# A nanobody against an SseB N-terminal domain-containing protein

The starting design is a nanobody (VHH) that rests its three CDR loops and part of its framework against an SseB protein N-terminal domain-containing protein from Saccharopolyspora.

Starting design: EVQLVESGGGLVQPGGSLRLSCAASGSISSALYVAWYRQAPGKGRELVAGINRYGSTDYADSVKGRFTISRDNAKNTLYLQMNSLRPEDTAVYYCAFLTPGGSGYLILLYWGQGTLVTVSS

Target: MPEEPELVVVAERARRSEAGSRAVFKALARSYLYARTSEDAPLLHVADLGERGRWASVFSTRERLAATIGECDAIGMPGMDFLEFVPTGVGLVLDPRDPHALPCRRTCSTRRPQPSA

Predicted structure:
């Protein structure tokens, strides 16, 4: 099996309750994150699930993005900068079609959203 | 409604230099992230250099020490100084701006149309 990036390893540990939110967001910030792009469109494609909150997908690799969404243009950038573009109250789903898929919210969730995932 | 126009690309020999410019039609000072990306044939776009809203710069490992990103807010222009060019730098170079979209959580991505850099003997 190919060696997995640090982010994937931390996500797997988080799924087993062996890593907390702080470790997850530290790994996200250290990683190169990918999101699909299109001309003149929002960077984040936010799914509004009502009481379950608002969520956007991010990907650890361009290949995983393509496997989930299909062939499309993608933008990659340092996770530290990407995370600043995630609005307060929007959660992230890392690699949603992979076994290590992980919903991520900052430790200080917003005061309004209902907890989910 | 930001339009971005890249210029400064061309054919250059290995070891040469080029300076790319990206002129913006809207205010660059409101941008949360400004960057140069490049796309070689058969590859996806990759980050070359970026400046975040705090003025911190980031560079791809393959260009560190050779490329310098800078911005001039008064002229609404982003620059990429490329020195010690290598054939592997051959690509279409795009500037990208991430700006607030008017909603408190909406971030918009704008791309230029690209400028070709060819490094070949």
């Amino acid at each position: 099996m190919p060696e997995e990036p640090e982010l994937v390893v931390v996500a797997e540990r988080a799924r087993r309750s062996e890593a907390g939110s702080r470790a997850v967001f530290k790994a996200l910030a250290r990683s190169y994150l990918y999101a699909r792009t299109s001309e003149d469109a929002p960077l984040l494609h936010v799914a509004d699930l009502g009481e379950r909150g608002r969520w956007a997908s991010v990907f650890s690799t361009r290949e995983r993005l393509a496997a989930t969404i299909g062939e499309c243009d993608a933008i990659g950038m340092p996770g530290m900068d990407f995370l600043e573009f995630v609005p307060t109250g929007v959660g992230l789903v890392l690699d949603p079609r992979d076994p290590h898929a992980l919903p991520c919210r900052r430790t200080c969730s917003t005061r309004r959203p209902q907890p989910s995932a | 409604e930001v339009q971005l126009v890249e210029s400064g690309g061309g054919l250059v020999q290995p070891g040469g230099s080029l300076r790319l410019s990206c002129a913006a039609s809207g205010s660059i000072s409101s941008a949360l992230y400004v960057a140069w990306y490049r796309q070689a044939p058969g590859k996806g776009r990759e980050l070359v250099a970026g400046i975040n809203r705090y003025g911190s710069t980031d560079y791809a490992d393959s260009v560190k020490g050779r490329f310098t990103i800078s911005r001039d807010n008064a002229k609404n222009t982003l620059y990429l100084q490329m020195n010690s060019l290598r054939p592997e730098d051959t690509a279409v170079y795009y500037c990208a701006f991430l700006t607030p979209g008017g909603s408190g959580y909406l971030i918009l991505l704008y791309w230029g149309q690209g400028t070709l850099v060819t490094v070949s003997s």

Numbering is sequential along each chain, with no antibody scheme. The binder's L32 and Y33 in CDR1, with L98 and I107 in CDR3, gather around target F85, and the CDR3 pair also covers target L43. CDR2 faces the acidic target residues D81 and E84, while the framework lies against the strand carrying target I75. All structures and binding outcomes here are computed predictions; none has been measured.

## L32F+Y105H+L108K

The predicted effect of L32F+Y105H+L108K on binding, judged against the starting design, is a reduction. Originally L32 packs against target F85, Y105 rests on target P87, and L108 grazes target A41 and P42. The variant has no reliable pose, so the loss cannot be traced, and the starting design remains the incumbent.

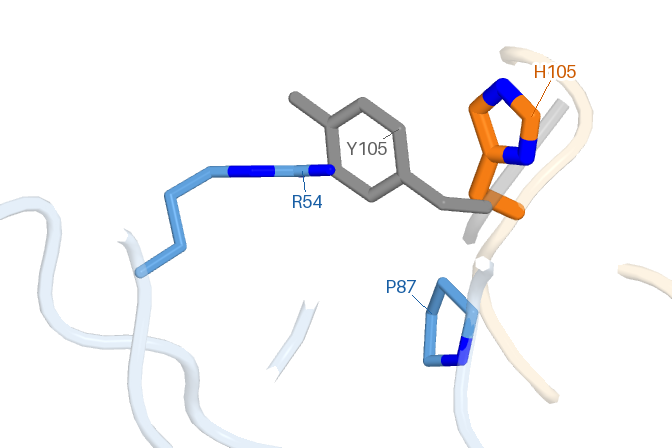
Y105H beside target R54 and P87, with the old side chain gray, the new one orange and target residues blue. These views use one predicted model apiece and draw its polar contacts as dashes; the text counts only contacts that most of the models share.

## Y33W+Y105Q+L108Y

Assessed for binding, Y33W+Y105Q+L108Y is predicted to hold the target less strongly than the incumbent. Y33 sits against target D81 and F85, where tryptophan may be too bulky. That is conjecture, since the variant cannot be placed confidently and also lacks the ring that covered target P87.

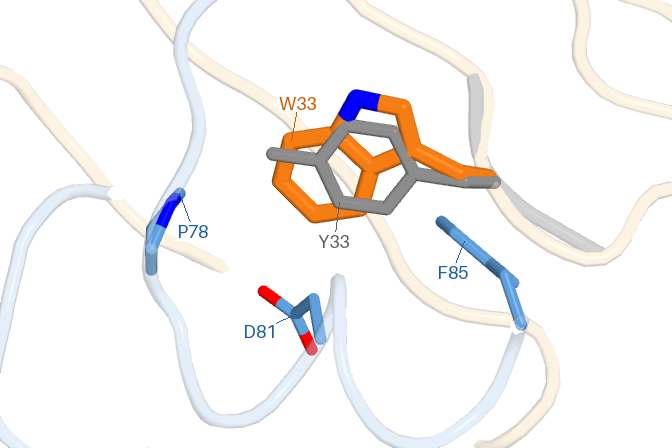
Y33W overlaid on the earlier pose, near target P78, D81 and F85.

## D58V+L108W

It seems from the prediction that D58V+L108W is unfavorable to binding. Valine removes the charge from a CDR2 residue touching target P78, and tryptophan puts a large ring where leucine only skimmed the target. No dependable pose shows which matters.

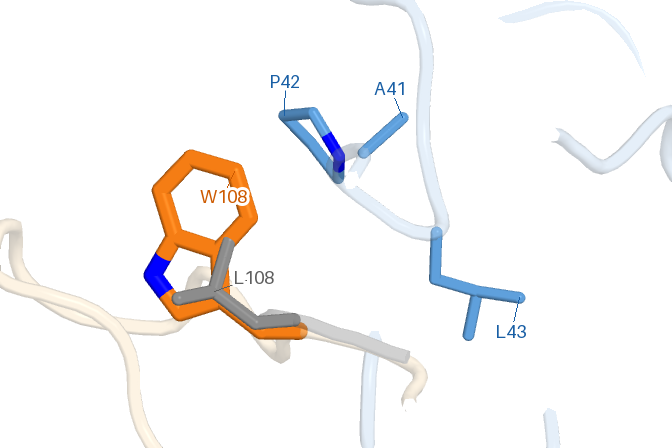
L108W overlaid on the earlier pose, near target A41, P42 and L43.

## R53L+L108P

The short version for R53L+L108P: worse predicted binding. Leucine cannot reproduce the salt bridge from R53 to target E84, and proline constrains the chain beside I107, whose backbone hydrogen-bonds to that of target L43. Either could explain why the variant's placement is uncertain.

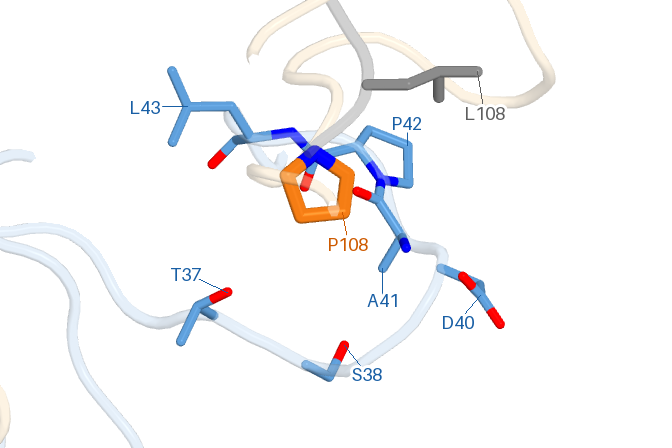
L108P overlaid on the earlier pose, with target D40, A41, P42 and L43.

## Y54G+L109P

Against the incumbent, Y54G+L109P reduces computed binding. Glycine deletes the ring lying on target E84, and proline replaces a leucine packed against target T37 and I75. Both also alter backbone flexibility, and no convincing complex emerges.

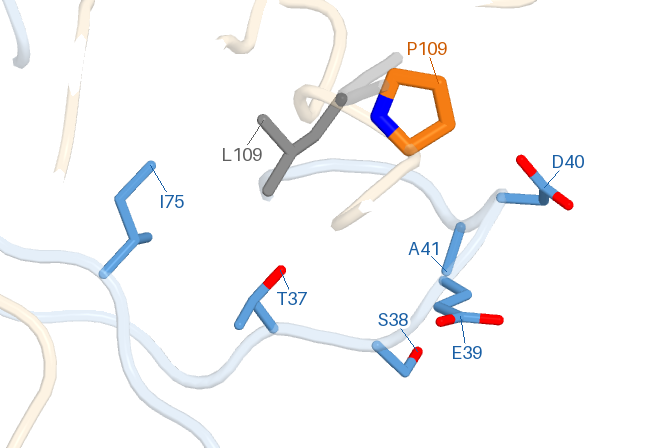
L109P overlaid on the earlier pose, with target T37, A41 and I75.

## R53S+Y105D

The R53S+Y105D variant is modelled as binding less strongly than the incumbent. It gives up the arginine paired with target E84 and the tyrosine on target P87. Without a trustworthy pose, I cannot divide the loss between them.

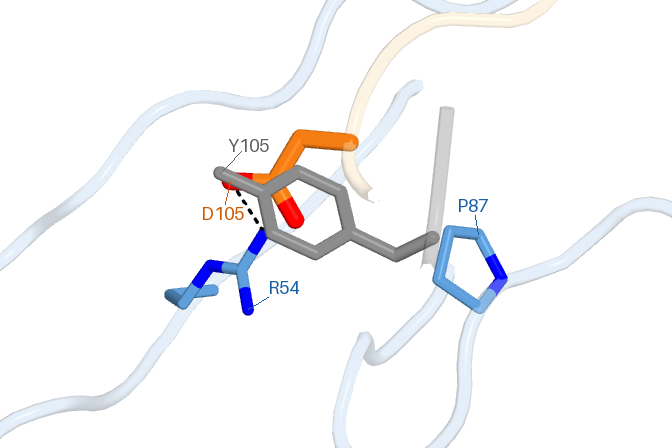
Y105D beside target R54 and P87.

## L32V+Y33Q+L98N

Placed in the incumbent, L32V+Y33Q+L98N appears unfavorable to predicted binding. All three original residues touch target F85, and L98 also reaches target L43. Smaller or more polar replacements plausibly cover this hydrophobic patch poorly, though their contacts are unresolved.

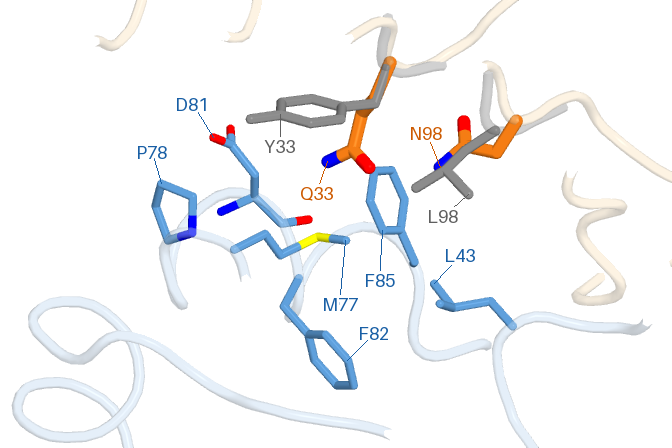
Y33Q+L98N overlaid on the earlier pose, around target L43, M77, D81 and F85.

## R53Y+Y54F

In short, R53Y+Y54F is expected to bind worse. Both positions face target E84, and the mutations remove a positive charge from one and a hydroxyl from the other. Poorer pairing with that acid is a reasonable guess, with no firm pose to check it against.

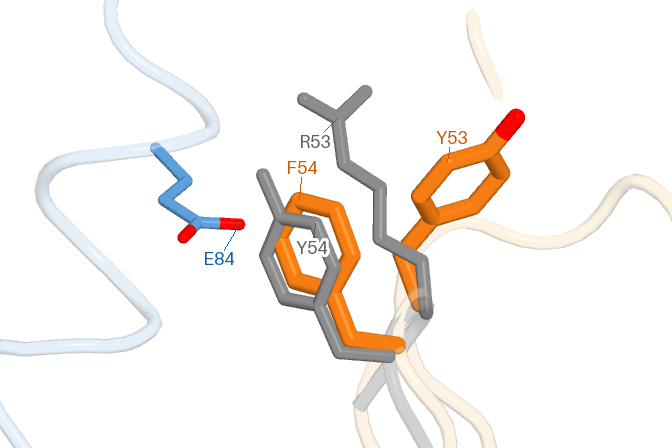
R53Y+Y54F overlaid on the earlier pose, beside target E84.

## Y105D+I107V

The effect of Y105D+I107V on predicted binding is an improvement. D105 still touches target P87 and adds hydrogen bonds to the backbone and side chain of target T88, both good partners for a carboxylate. V107 preserves the backbone bond to target L43 and the packing against target L43 and F85.

The new hydrogen bonds are the likeliest explanation, although neither mutation is isolated. Y105D also appeared in R53S+Y105D, which now casts suspicion on R53S. This variant becomes the incumbent, despite bringing binder E1 near the like-charged target D40.

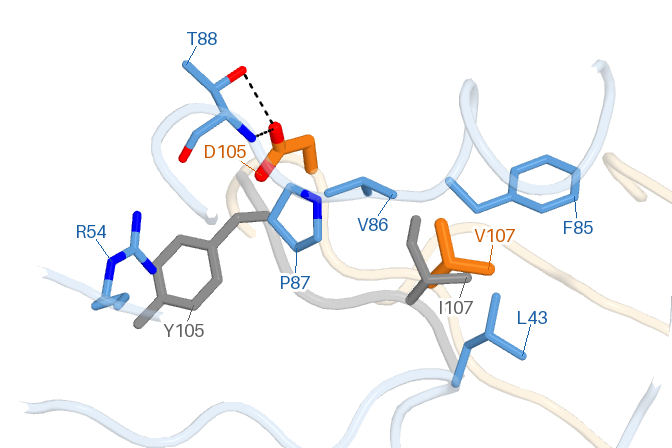
Y105D+I107V with target L43, F85, P87 and T88.

## L109V+Y110R

The L109V+Y110R variant is predicted to bind about as strongly as the incumbent. R110 turns a packing contact with target D40 into a salt bridge. V109 keeps target I75 and gains target L43, but loses target T37 and a backbone bond to target A41. Binder W111 picks up target T37, while L98 leaves target L43. The gains and losses may cancel, and neither mutation is kept.

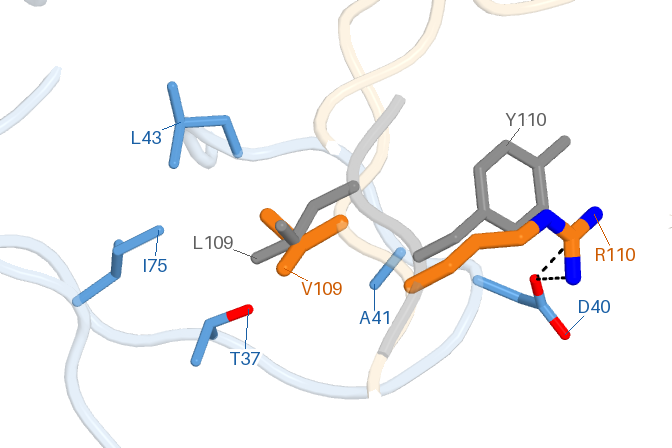
L109V+Y110R with target T37, D40, A41, L43 and I75.

## R53S+L98F+L106P

It seems that R53S+L98F+L106P is unfavorable to modelled binding. F98 retains the leucine's contacts and adds target I75, and P106 still rests on target P42. S53, however, loses the salt bridge to target E84, and binder Y54 lets go of that glutamate too. I suspect this outweighs the extra packing.

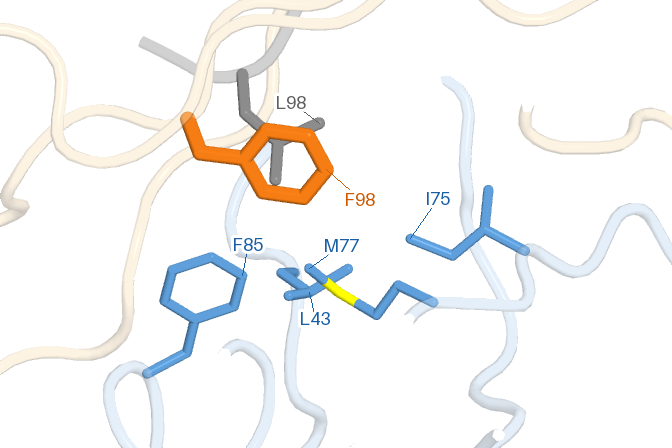
L98F among target L43, I75, M77 and F85.

## Y54R+D58N

The short version for Y54R+D58N: a prediction of weaker binding. The binder's new arginine replaces the tyrosine's hydrogen bond and packing at target E84 with a salt bridge, and N58 stays on target P78. Elsewhere, D105 gains a salt bridge to the target's own R54 but loses its bond to the target T88 side chain. Added salt bridges evidently need not improve the whole interface.

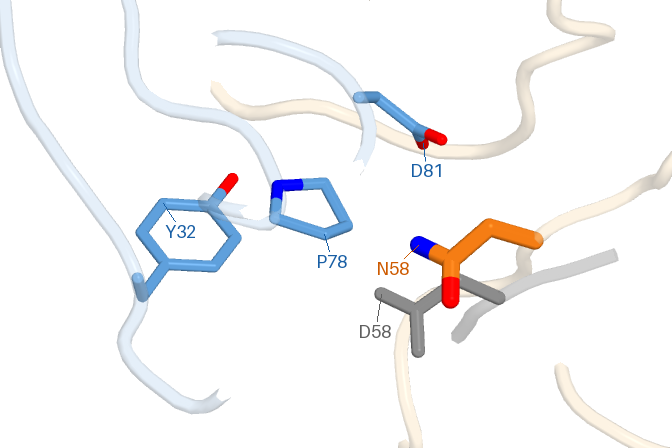
D58N near target Y32, P78 and D81.

## Y54F+D58E

Judged against the incumbent, Y54F+D58E brings a large reduction in predicted binding. Lacking the hydroxyl, F54 loses the hydrogen bond to target E84 and hardly reaches it, while the longer E58 still lies against target P78. These modest changes do not fully explain so large a drop.

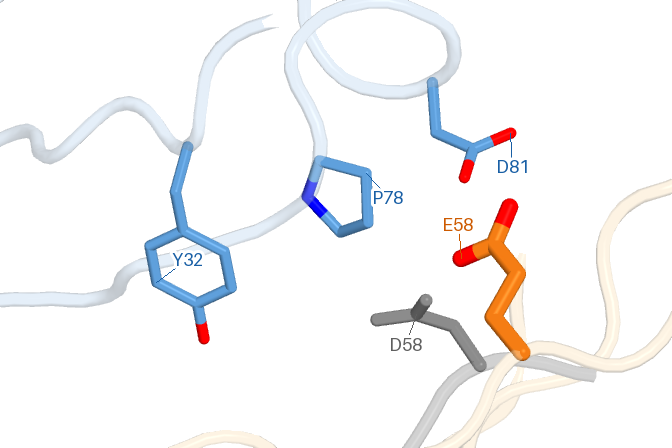
D58E near target Y32, P78 and D81.

## N52H+D105F+V107Y

The N52H+D105F+V107Y variant is computed to bind far less strongly than the incumbent. Histidine replaces an asparagine hydrogen-bonded to target D81, phenylalanine cannot make the aspartate's bonds to target T88, and tyrosine may crowd the valine's site at target L43 and F85. There is no credible pose to separate these possibilities.

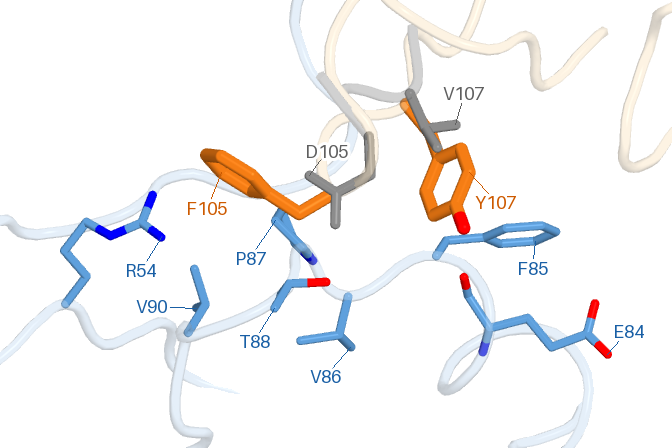
D105F+V107Y overlaid on the earlier pose, with target F85, P87 and T88.

## Y33A+V107N

In the incumbent, Y33A+V107N appears strongly unfavorable to predicted binding. Alanine removes the ring against target D81 and F85, and asparagine puts a polar amide where valine met target L43 and F85. Both probably strip cover from the hydrophobic patch, though the variant cannot be reliably positioned.

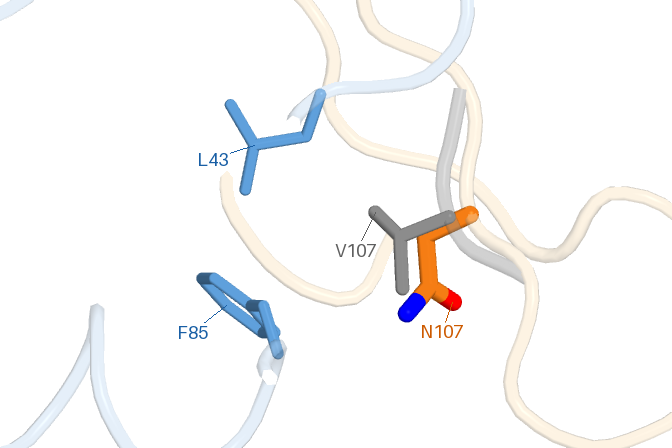
V107N overlaid on the earlier pose, beside target L43 and F85.

## Y33R+L98Y

In short, Y33R+L98Y is expected to bind far better. Where Y33 only packed, R33 forms a salt bridge with target D81 and a hydrogen bond to the target G76 backbone, while lying against target M77 and F85. Arginine seems suited to this boundary, offering a hydrocarbon stem to the nonpolar residues and a charged tip to the acid. Y98 keeps the leucine's contacts with target L43, M77 and F85.

The framework also engages: binder K43 and G44 meet target E71, and the R45 backbone bonds to target D73. Binder Y54 leaves target E84, so that contact is dispensable here. The mutations share the credit, and both enter the incumbent.

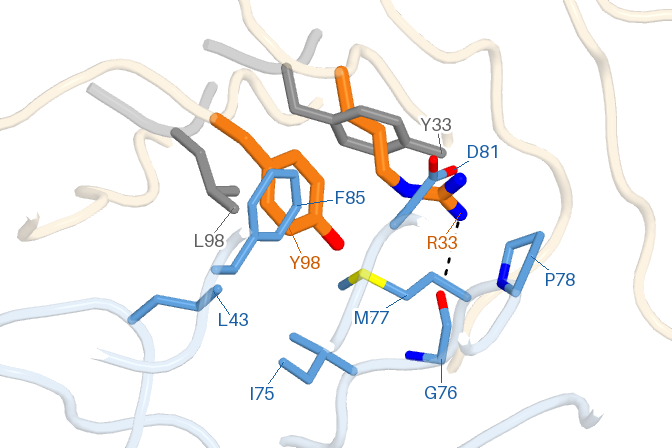
Y33R+L98Y with target L43, G76, M77, D81 and F85.

## T57I+T99Y+P100R

The computed effect of T57I+T99Y+P100R on binding is an improvement. None of the original residues holds a stable contact with the target, and neither do I57 and Y99. R100 reaches target E84, joining R53 in pairing with it. That salt bridge is the probable source of the gain, although effects on loop shape remain possible. All three mutations are carried forward.

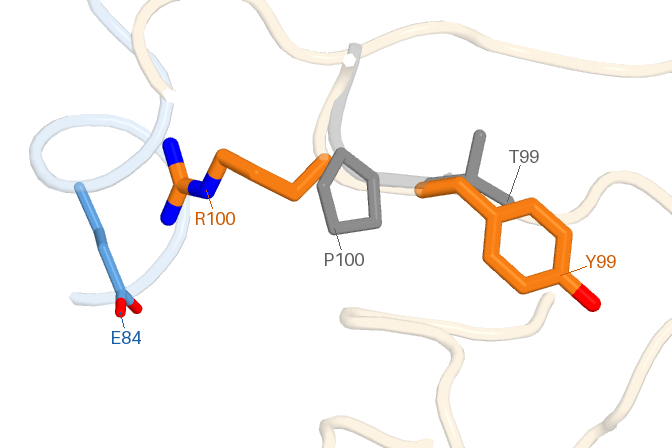
T99Y+P100R with target E84.

## R53H+Y54K+D105T

The R53H+Y54K+D105T variant is predicted to bind far less strongly than the incumbent. H53 exchanges the salt bridge to target E84 for a hydrogen bond and packing, while K54 makes a salt bridge of its own there. T105 abandons target P87 and T88 for target L43. The pose shifts, pulling R33 off target G76 and F85 and breaking the bond from G44 to target E71, so the damage seems to spread beyond the mutated sites. The incumbent stands.

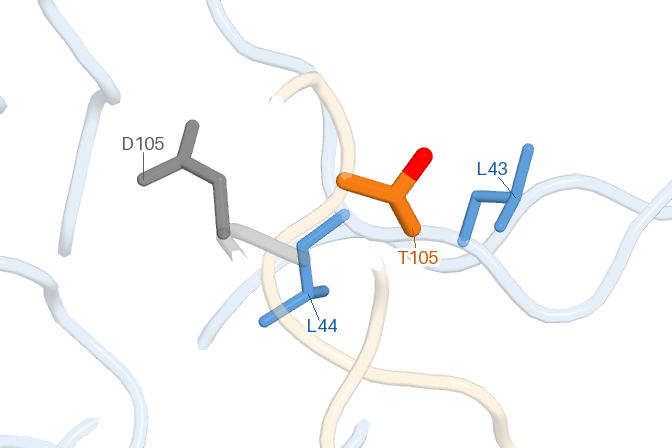
D105T near target L43 and L44, with the old binder overlaid on the new pose.

## What this target wants from a binder

The best design carries Y33R+T57I+L98Y+T99Y+P100R+Y105D+I107V. Its interface is modelled with confidence, and its predicted binding is far better than the start's.

Final design: EVQLVESGGGLVQPGGSLRLSCAASGSISSALRVAWYRQAPGKGRELVAGINRYGSIDYADSVKGRFTISRDNAKNTLYLQMNSLRPEDTAVYYCAFYYRGGSGDLVLLYWGQGTLVTVSS

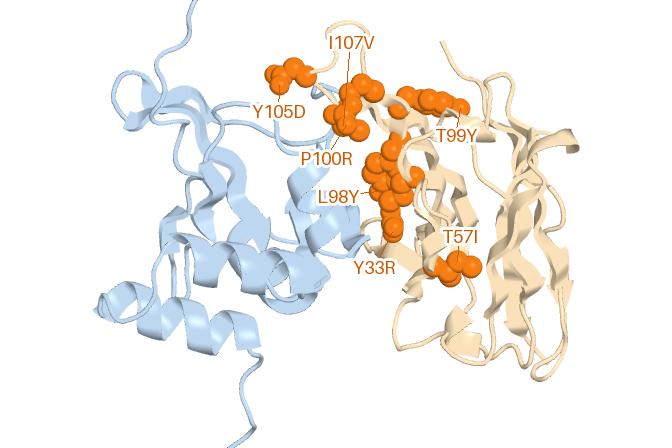
The final complex, with the target pale blue, the binder pale orange and side chains changed from the start as orange spheres.

The predictions favor nonpolar cover over target L43, M77 and F85, supplied by binder L32, Y98, V107, L109 and the stem of R33, with the V107 backbone bonded to target L43. Beside this patch they favor arginines facing acids: R33 for target D81, supported by a hydrogen bond from N52, and R53 and R100 for target E84. At target T88 they favor a short hydrogen-bond acceptor, D105. Binder D58 bonds to target Y32, and framework G44 and R45 extend the interface to target E71, D73 and A74.

The predictions discourage small or neutral polar residues at binder position 33, bulky or polar ones at 107, and replacing D105. Every variant that changes binder R53, Y54, D58 or L108 also fares worse, although always with other mutations present, so these are cautions about combinations. Positive charge appears most useful when it adds a salt bridge while leaving the central packing and the bonds to target T88 intact.